# Side-chain swaps in a minibinder against a phage tail tube protein

The target was a phage tail tube protein, or possibly one domain of it: MKTITINGRDILRPNDFTPSREDVYAAEYTTCTGKLIADRIGWKYADMTLSWDTLPQAMLDVLTGMNGEATLAFEDNDGLHTERIIRGRFANIPTRFTGIDGNAAWQNISVEVRFIDVHY

The starting minibinder had this sequence: MSESEKEIIKELKKKAEKLLKKLKKKGDKEVFKAMKEQLKKLENEVDSMSPSEYLSRIEQYVDTLEYFI

Structure prediction before any mutation:
């Protein structure tokens, strides 16, 4: 099972989960000689939406239980990455079903996340 | 797309069908019905998504089935 972790808890890997990096600039301005100056100070992961076709209740509880910033960990070709995030809004009204074991799951879960840290 | 991606998708679909049969034998009718309908919905959408999008969706589907098995 491929996963990400939020606050150390395993969560199913979201649909099309490919965090992207974007440059962060302190300022962008034109000098008196007409030269464009754009001072790159670092990079951050772009804000994104996480989505699942089906998400078990225990994993959804991790998402709904976030009360501010959380730690997201994920792995790609460059290794393991750990980032602070803030949970945004849930975009959909999910549909619920429950198994014999009492393990519920929800369909069509979508949540916005914002990456906090700039890497200098 | 690549022949490698097509083969991976084919194997994941076989695995999904195998796991879905296993779930049916487990006797959990509500979960089985929900997961069967989800697969049907995914297959109805296959022509509207790229191979890479479909690969991601079918991988998550298989992982979800494994959670319930």
């Amino acid at each position: 099972m491929k996963t990400i972790t939020i606050n150390g808890r395993d969560i199913l890997r979201p649909n099309d989960f490919t965090p992207s990096r974007e440059d962060v600039y302190a300022a962008e301005y034109t000098t008196c000689t007409g030269k464009l100056i754009a001072d790159r100070i670092g990079w951050k992961y772009a804000d994104m939406t996480l989505s699942w076709d089906t998400l078990p209740q225990a994993m959804l509880d991790v998402l709904t239980g976030m009360n501010g910033e959380a730690t997201l960990a994920f792995e790609d070709n460059d290794g393991l990455h750990t980032e602070r995030i803030i949970r945004g809004r849930f975009a959909n009204i999910p549909t619920r079903f429950t198994g014999i074991d009492g393990n519920a799951a929800w369909q069509n879960i979508s949540v916005e996340v914002r990456f906090i840290d700039v890497h200098y | 797309m690549s022949e490698s991606e097509k083969e991976i998708i084919k194997e994941l679909k076989k695995k999904a069908e195998k796991l879905l049969k296993k779930l049916k034998k487990k006797g959990d009718k509500e979960v089985f019905k929900a997961m069967k309908e989800q697969l049907k919905k995914l297959e109805n959408e296959v022509d509207s998504m790229s191979p890479s999008e479909y690969l991601s969706r079918i991988e998550q589907y298989v992982d979800t089935l494994e959670y319930f098995i």

All structures and binding outcomes here came from a model, and none was measured.

Trial 1. Gly27→Lys left the design an equally good binder, as predicted. This loop residue only grazed the target's Ile100, as either glycine or lysine, so the added side chain seemed to find nothing useful to do. The starting design remained the running best.

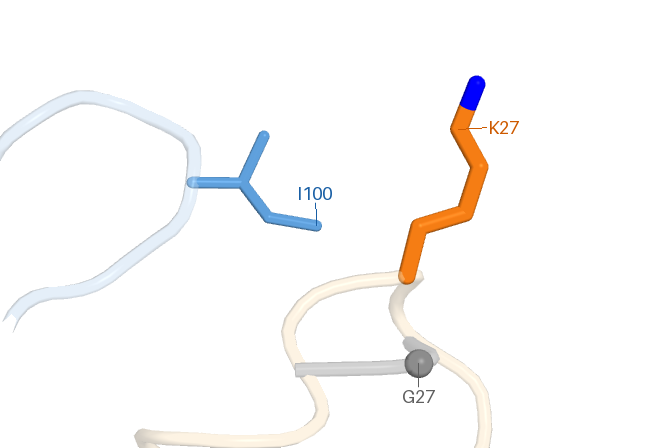
Gly27→Lys near the target's Ile100, with the old side chain in gray, the new one in orange and target residues in blue. In every panel, a dashed line is a polar contact in that particular model; the text goes by what most predictions agree on, which may be fewer bonds.

Trial 2. Gln60→Arg, in helix 3, moved predicted binding in neither direction. Glutamine had hydrogen-bonded to the target's Asn15 and the backbone of Arg13 and Asp53, and rested against Trp52. Arginine instead lay along Arg13, Pro14 and Asn15, bringing its positive charge close to that of Arg13. The new packing may have offset the losses, or glutamine's bonds may have been worth little. The swap was not kept.

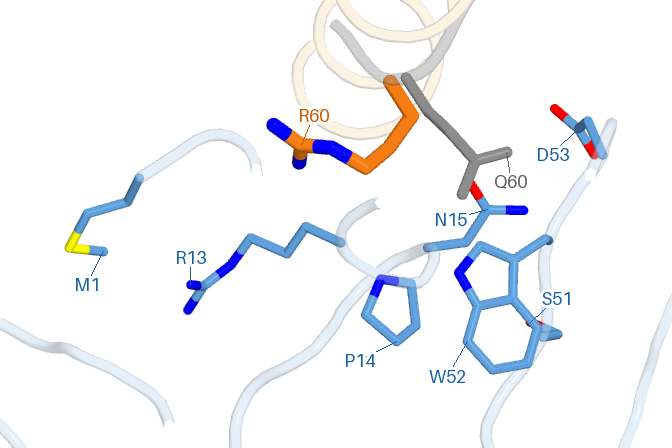
Gln60→Arg among the target's Arg13, Pro14, Asn15, Trp52 and Asp53.

Trial 3. In silico, Asp28→Met lowered affinity for the target. This loop aspartate had nestled against the target's Gly99 and Ile100 and hydrogen-bonded to the backbone of Ile100. Methionine merely brushed Ile100, and the binder's Glu30 and Phe68 lost touch with the target's Phe97. The short polar side chain probably anchored the loop in a way methionine could not, and Asp28 stayed.

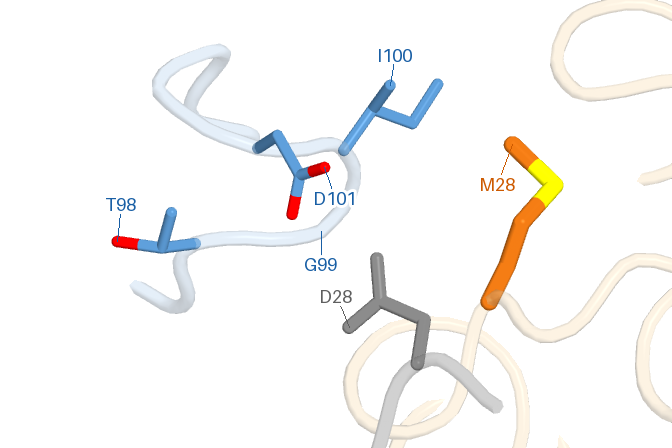
Asp28→Met beside the target's Thr98, Gly99, Ile100 and Asp101.

Trial 4. Next to the running best, the Thr64→Val variant was predicted to bind far better. Both side chains sat in helix 3 against the target's Thr54. Valine has nearly threonine's shape, with a methyl in place of the hydroxyl, so it plausibly avoided the cost of burying an unpaired polar group. Elsewhere the binder's Lys26 reached the target's Ile100 and its Asp63 reached Leu12, while its Tyr67 left Met59. This became the running best.

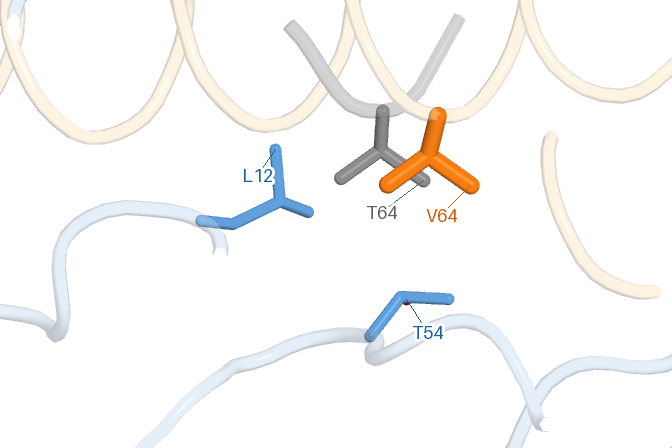
Thr64→Val with the target's Leu12 and Thr54.

Trial 5. Lys26→Arg with Met35→Lys was expected to leave the binder much less able to bind. Lys26, in helix 1, had lain against the target's Ile100 and formed a salt bridge with Asp101. Met35, in helix 2, had touched the target's Phe97. The model could not place the variant reliably. Arginine preserved a charge, whereas lysine put one beside an aromatic ring, which makes the second swap a suspect, but neither was tested alone. Both were dropped.

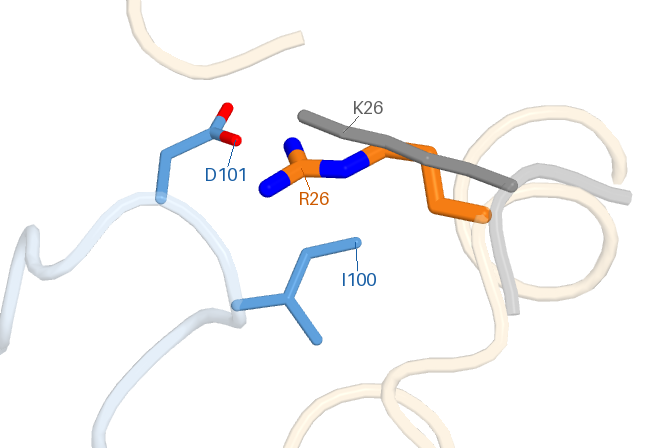
Lys26→Arg near the target's Ile100 and Asp101, with the variant laid onto the earlier design's pose.

Trial 6. For Ser56→Thr, computed affinity was similar to that of the running best. In this design the helix 3 serine had no lasting contact with the target, and threonine only skimmed the target's Pro14. The extra methyl apparently added too little to matter here, and it was not carried forward.

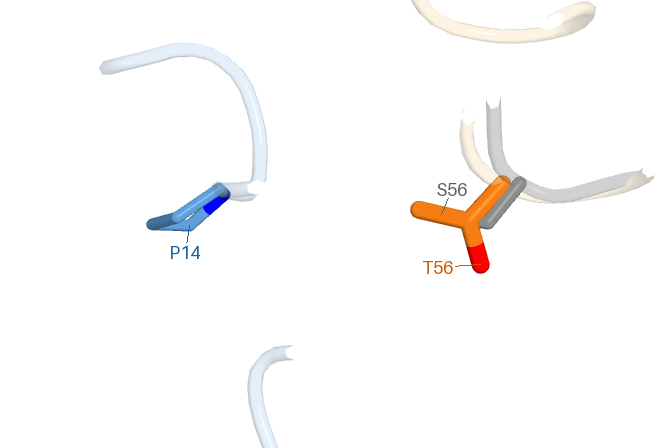
Ser56→Thr near the target's Pro14.

Trial 7. Asp28→Leu made for a much weaker binder in the model. Leucine still packed against the target's Ile100, but lost the backbone hydrogen bond and the contact with Gly99. The binder's Lys26 also let go of Ile100 and Asp101. Together with the methionine result, this suggested that the site needed a hydrogen-bonding partner more than hydrophobic bulk, despite the neighboring isoleucine. Asp28 was retained.

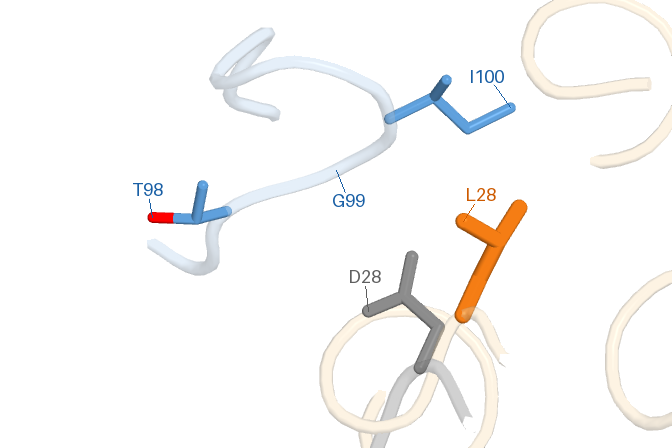
Asp28→Leu beside the target's Thr98, Gly99 and Ile100.

Trial 8. Val31→Leu sent predicted binding sharply downward. Valine, in helix 2, had pressed against the target's Phe97, whereas leucine left the ring and only grazed Asn103. The binder's Glu30 also lost Phe97, and its Lys26 lost Ile100 and Asp101. New contacts from the binder's Gln38, Tyr67 and Phe68 did not compensate. The longer side chain probably fitted poorly and shifted this end of the interface, so valine stayed.

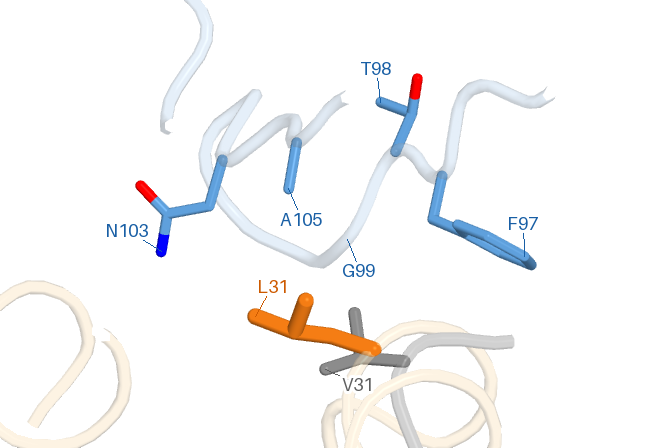
Val31→Leu with the target's Phe97, Asn103 and neighboring residues.

Trial 9. In silico, Val31→Gln with Phe68→Asn greatly reduced affinity. Val31 had touched the target's Phe97, and Phe68, near the end of helix 3, had filled a patch formed by Phe97, Gly99, Asn103, Ala104 and Ala105. No dependable complex emerged for the variant. Putting polar amides in both places likely stripped away hydrophobic packing, though each swap's share was unknown. Neither was kept.

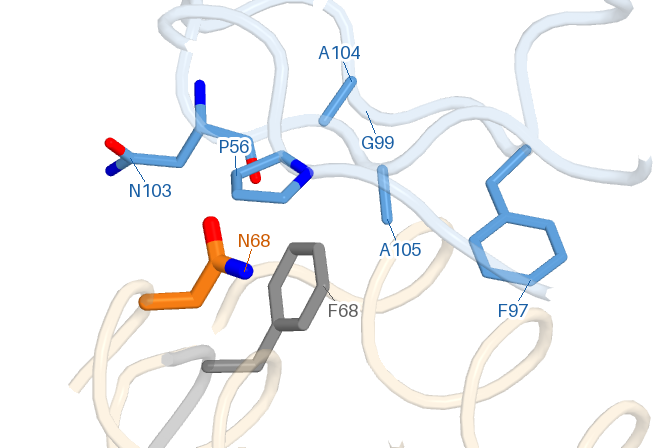
Phe68→Asn with the target's Pro56, Phe97, Gly99, Asn103, Ala104 and Ala105.

Trial 10. Compared with the running best, the Phe68→Tyr variant was modelled as binding far worse. Tyrosine gained a hydrogen bond to the backbone of the target's Ala104 and a contact with Pro56, but left Phe97 and Gly99. The binder's Lys26 again lost Ile100 and Asp101. The hydroxyl seemed to pull the ring out of its seat, and a new hydrogen bond can be a poor trade for close packing. Phe68 stayed.

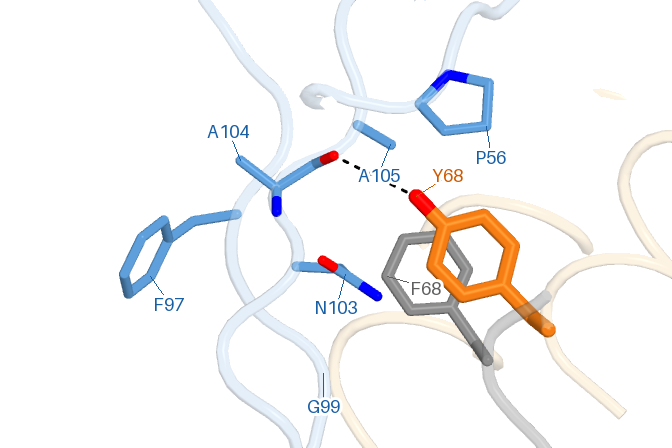
Phe68→Tyr with the target's Pro56, Phe97, Gly99, Asn103, Ala104 and Ala105.

Trial 11. The Glu30→Ile variant was expected to be about as able to bind as the running best. Glutamate, in helix 2, had lain against the target's Phe97 and Thr98 and hydrogen-bonded to the Thr98 backbone. Isoleucine hardly reached either residue. Since the outcome held, those contacts were probably dispensable. The running best was unchanged.

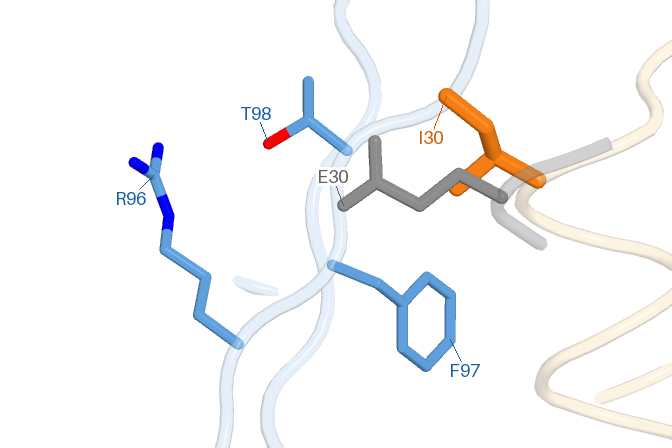
Glu30→Ile near the target's Arg96, Phe97 and Thr98.

Trial 12. With Gln60→Asn, predicted affinity was higher than that of the running best. The shorter amide gave up glutamine's contacts with the target's Arg13, Asn15, Trp52 and Asp53 and hydrogen-bonded to the backbone of Thr54. The binder's Gln38 also gained a bond to the target's Gln107. A compact side chain may have fitted more comfortably than glutamine or arginine, although the contacts alone did not explain the gain. This became the running best.

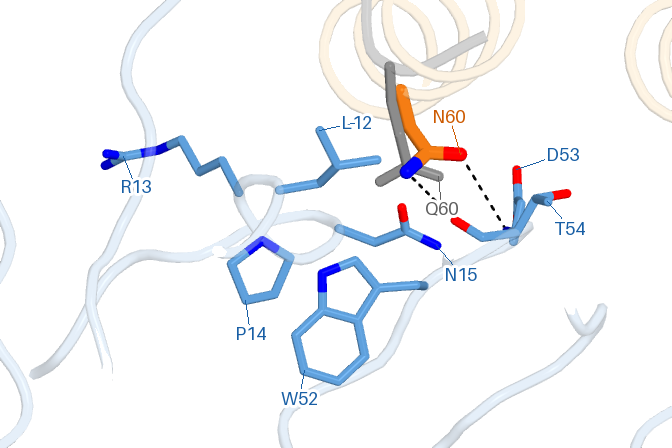
Gln60→Asn with the target's Arg13, Asn15, Trp52, Asp53 and Thr54.

Trial 13. Ser52→Pro with Glu59→Arg left an equally good binder, according to the model. Both positions were in helix 3. Position 52 just skimmed the target's Asp16 before and after, and position 59 rested on Met1 with either charge. The binder's Gln38 switched its hydrogen bond from the target's Gln107 to Asp53. Both sites appeared tolerant, at least when changed together, and neither swap was carried forward.

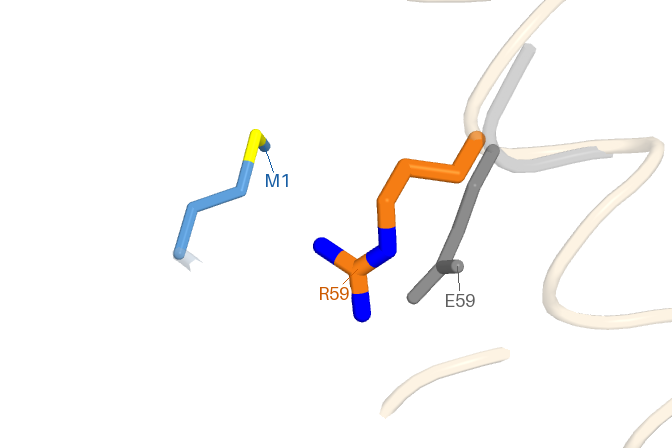
Glu59→Arg beside the target's Met1.

Trial 14. Arg57→Gln drove predicted binding steeply down. This helix 3 arginine had lain against the target's Asn15 and formed a salt bridge with Asp53. With glutamine, the model found no convincing way to seat the binder. A shorter, neutral side chain cannot make that salt bridge, so the charge pair was probably an important anchor. Arg57 stayed.

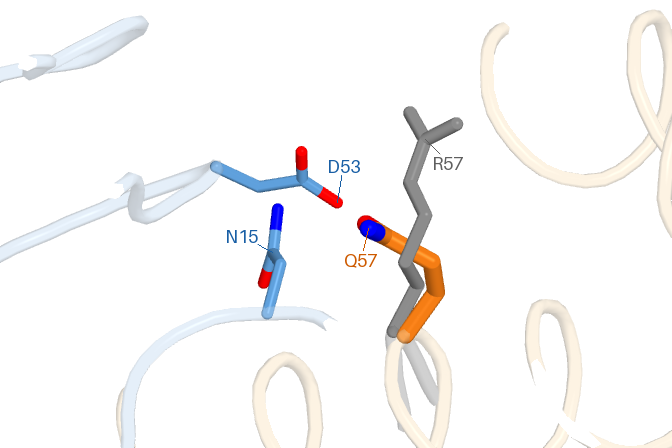
Arg57→Gln near the target's Asn15 and Asp53, with the variant laid onto the earlier design's pose.

Trial 15. In silico, Ala34→Val with Ser56→Thr raised affinity. In helix 2, valine kept alanine's contact with the target's Phe97 and also reached Gln107. Threonine exchanged the bond that serine had by then made to the target's Asp16 backbone for packing against Arg13. The binder's Met35 and Asn60 gained contacts with Phe97 and Leu12, respectively, while its Glu30 lost Thr98. Ser56→Thr alone had been neutral, which hinted at valine's fuller packing as the cause, but that test used an earlier design. Both swaps entered the running best.

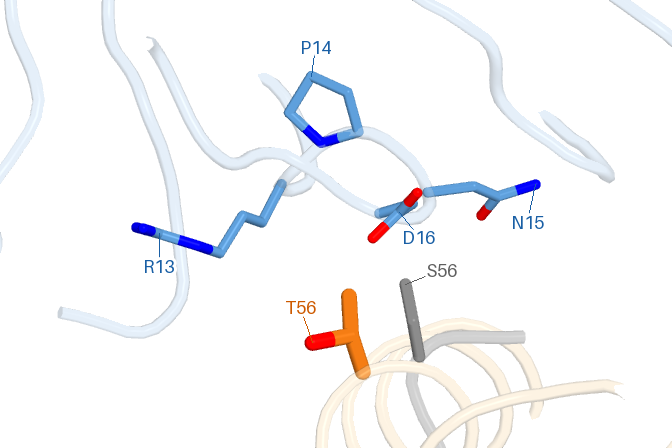
Ser56→Thr with the target's Arg13, Pro14, Asn15 and Asp16.

Trial 16. Set beside the running best, the variant with Lys21→Arg and Lys41→Arg was predicted to bind equally well. Neither position, in helices 1 and 2 respectively, held a steady contact with the target before or after. Both swaps also preserved charge, so there was presumably little for the interface to feel. The lysines stayed.

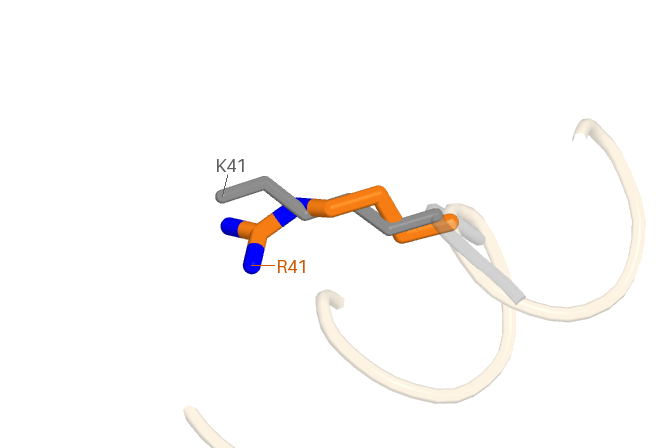
Lys41→Arg, with no target residue close enough to be drawn.

Trial 17. Val34→Ile was expected to leave the binder just as able to bind. Isoleucine touched the target's Phe97 and Gln107, as valine had. The site seemed to have room for the extra carbon but nothing more to offer it, and valine was retained.

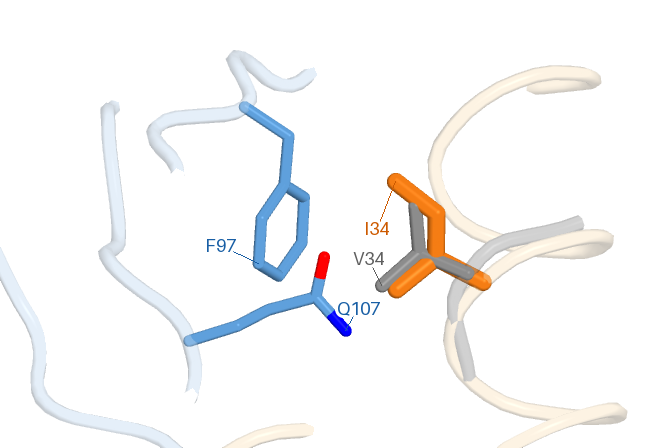
Val34→Ile against the target's Phe97 and Gln107.

Trial 18. For Val31→Phe with Asn60→Asp, computed affinity was far lower than that of the running best. Val31 had packed against the target's Phe97, while Asn60 now touched Leu12 and hydrogen-bonded to the Arg13 backbone. The variant could not be placed with confidence. Phenylalanine may have crowded a site that had already disfavored leucine, and aspartate lacks asparagine's side-chain hydrogen-bond donor. Either could have been responsible, and both were dropped.

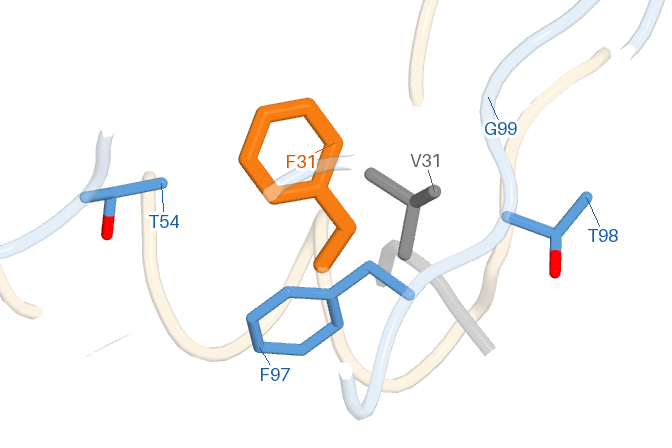
Val31→Phe with the target's Thr54, Phe97, Thr98 and Gly99.

The best design overall came from trial 15 and carried Ala34→Val, Ser56→Thr, Gln60→Asn and Thr64→Val. Its interface was modelled with confidence, and it was predicted to bind far better than the start.

Its sequence was: MSESEKEIIKELKKKAEKLLKKLKKKGDKEVFKVMKEQLKKLENEVDSMSPSEYLTRIENYVDVLEYFI

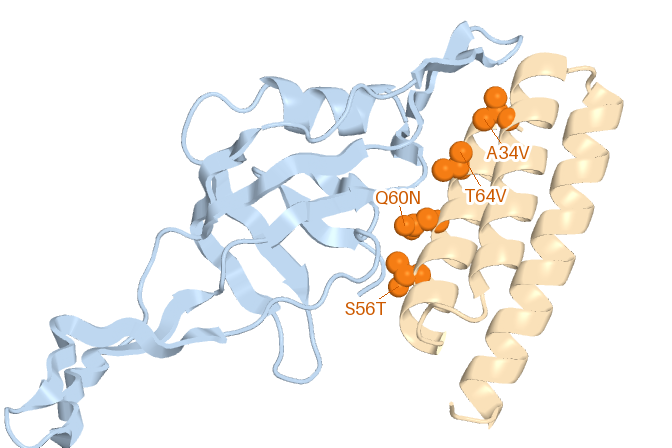
The whole final complex, with the target in pale blue, the binder in pale orange and the side chains that differ from the start as orange spheres.

The predictions favored closely fitted hydrophobic side chains around the target's Phe97: valine at binder position 31, valine or isoleucine at 34, and phenylalanine at 68, with Met35 alongside. Against the target's Thr54, they strongly favored valine over threonine at position 64.

They also favored particular polar partners: the binder's Asp28 for the backbone of the target's Ile100, its Arg57 for the target's Asp53, and the compact, neutral Asn60 near Leu12 and Arg13. The binder's Lys26 paired with the target's Asp101, and its Tyr67 lay against Pro56, Asn103 and Ala104, but neither was tested alone. Binder positions 21, 27, 30, 41, 52 and 59 tolerated the swaps tried, as did 56 when changed by itself.

The changes to avoid, by these predictions, were hydrophobic replacements for Asp28, larger side chains at 31, a hydroxyl on the ring at 68 and loss of the arginine at 57. Polar or charged replacements around the target's Phe97 also looked risky, though that evidence came mostly from paired swaps.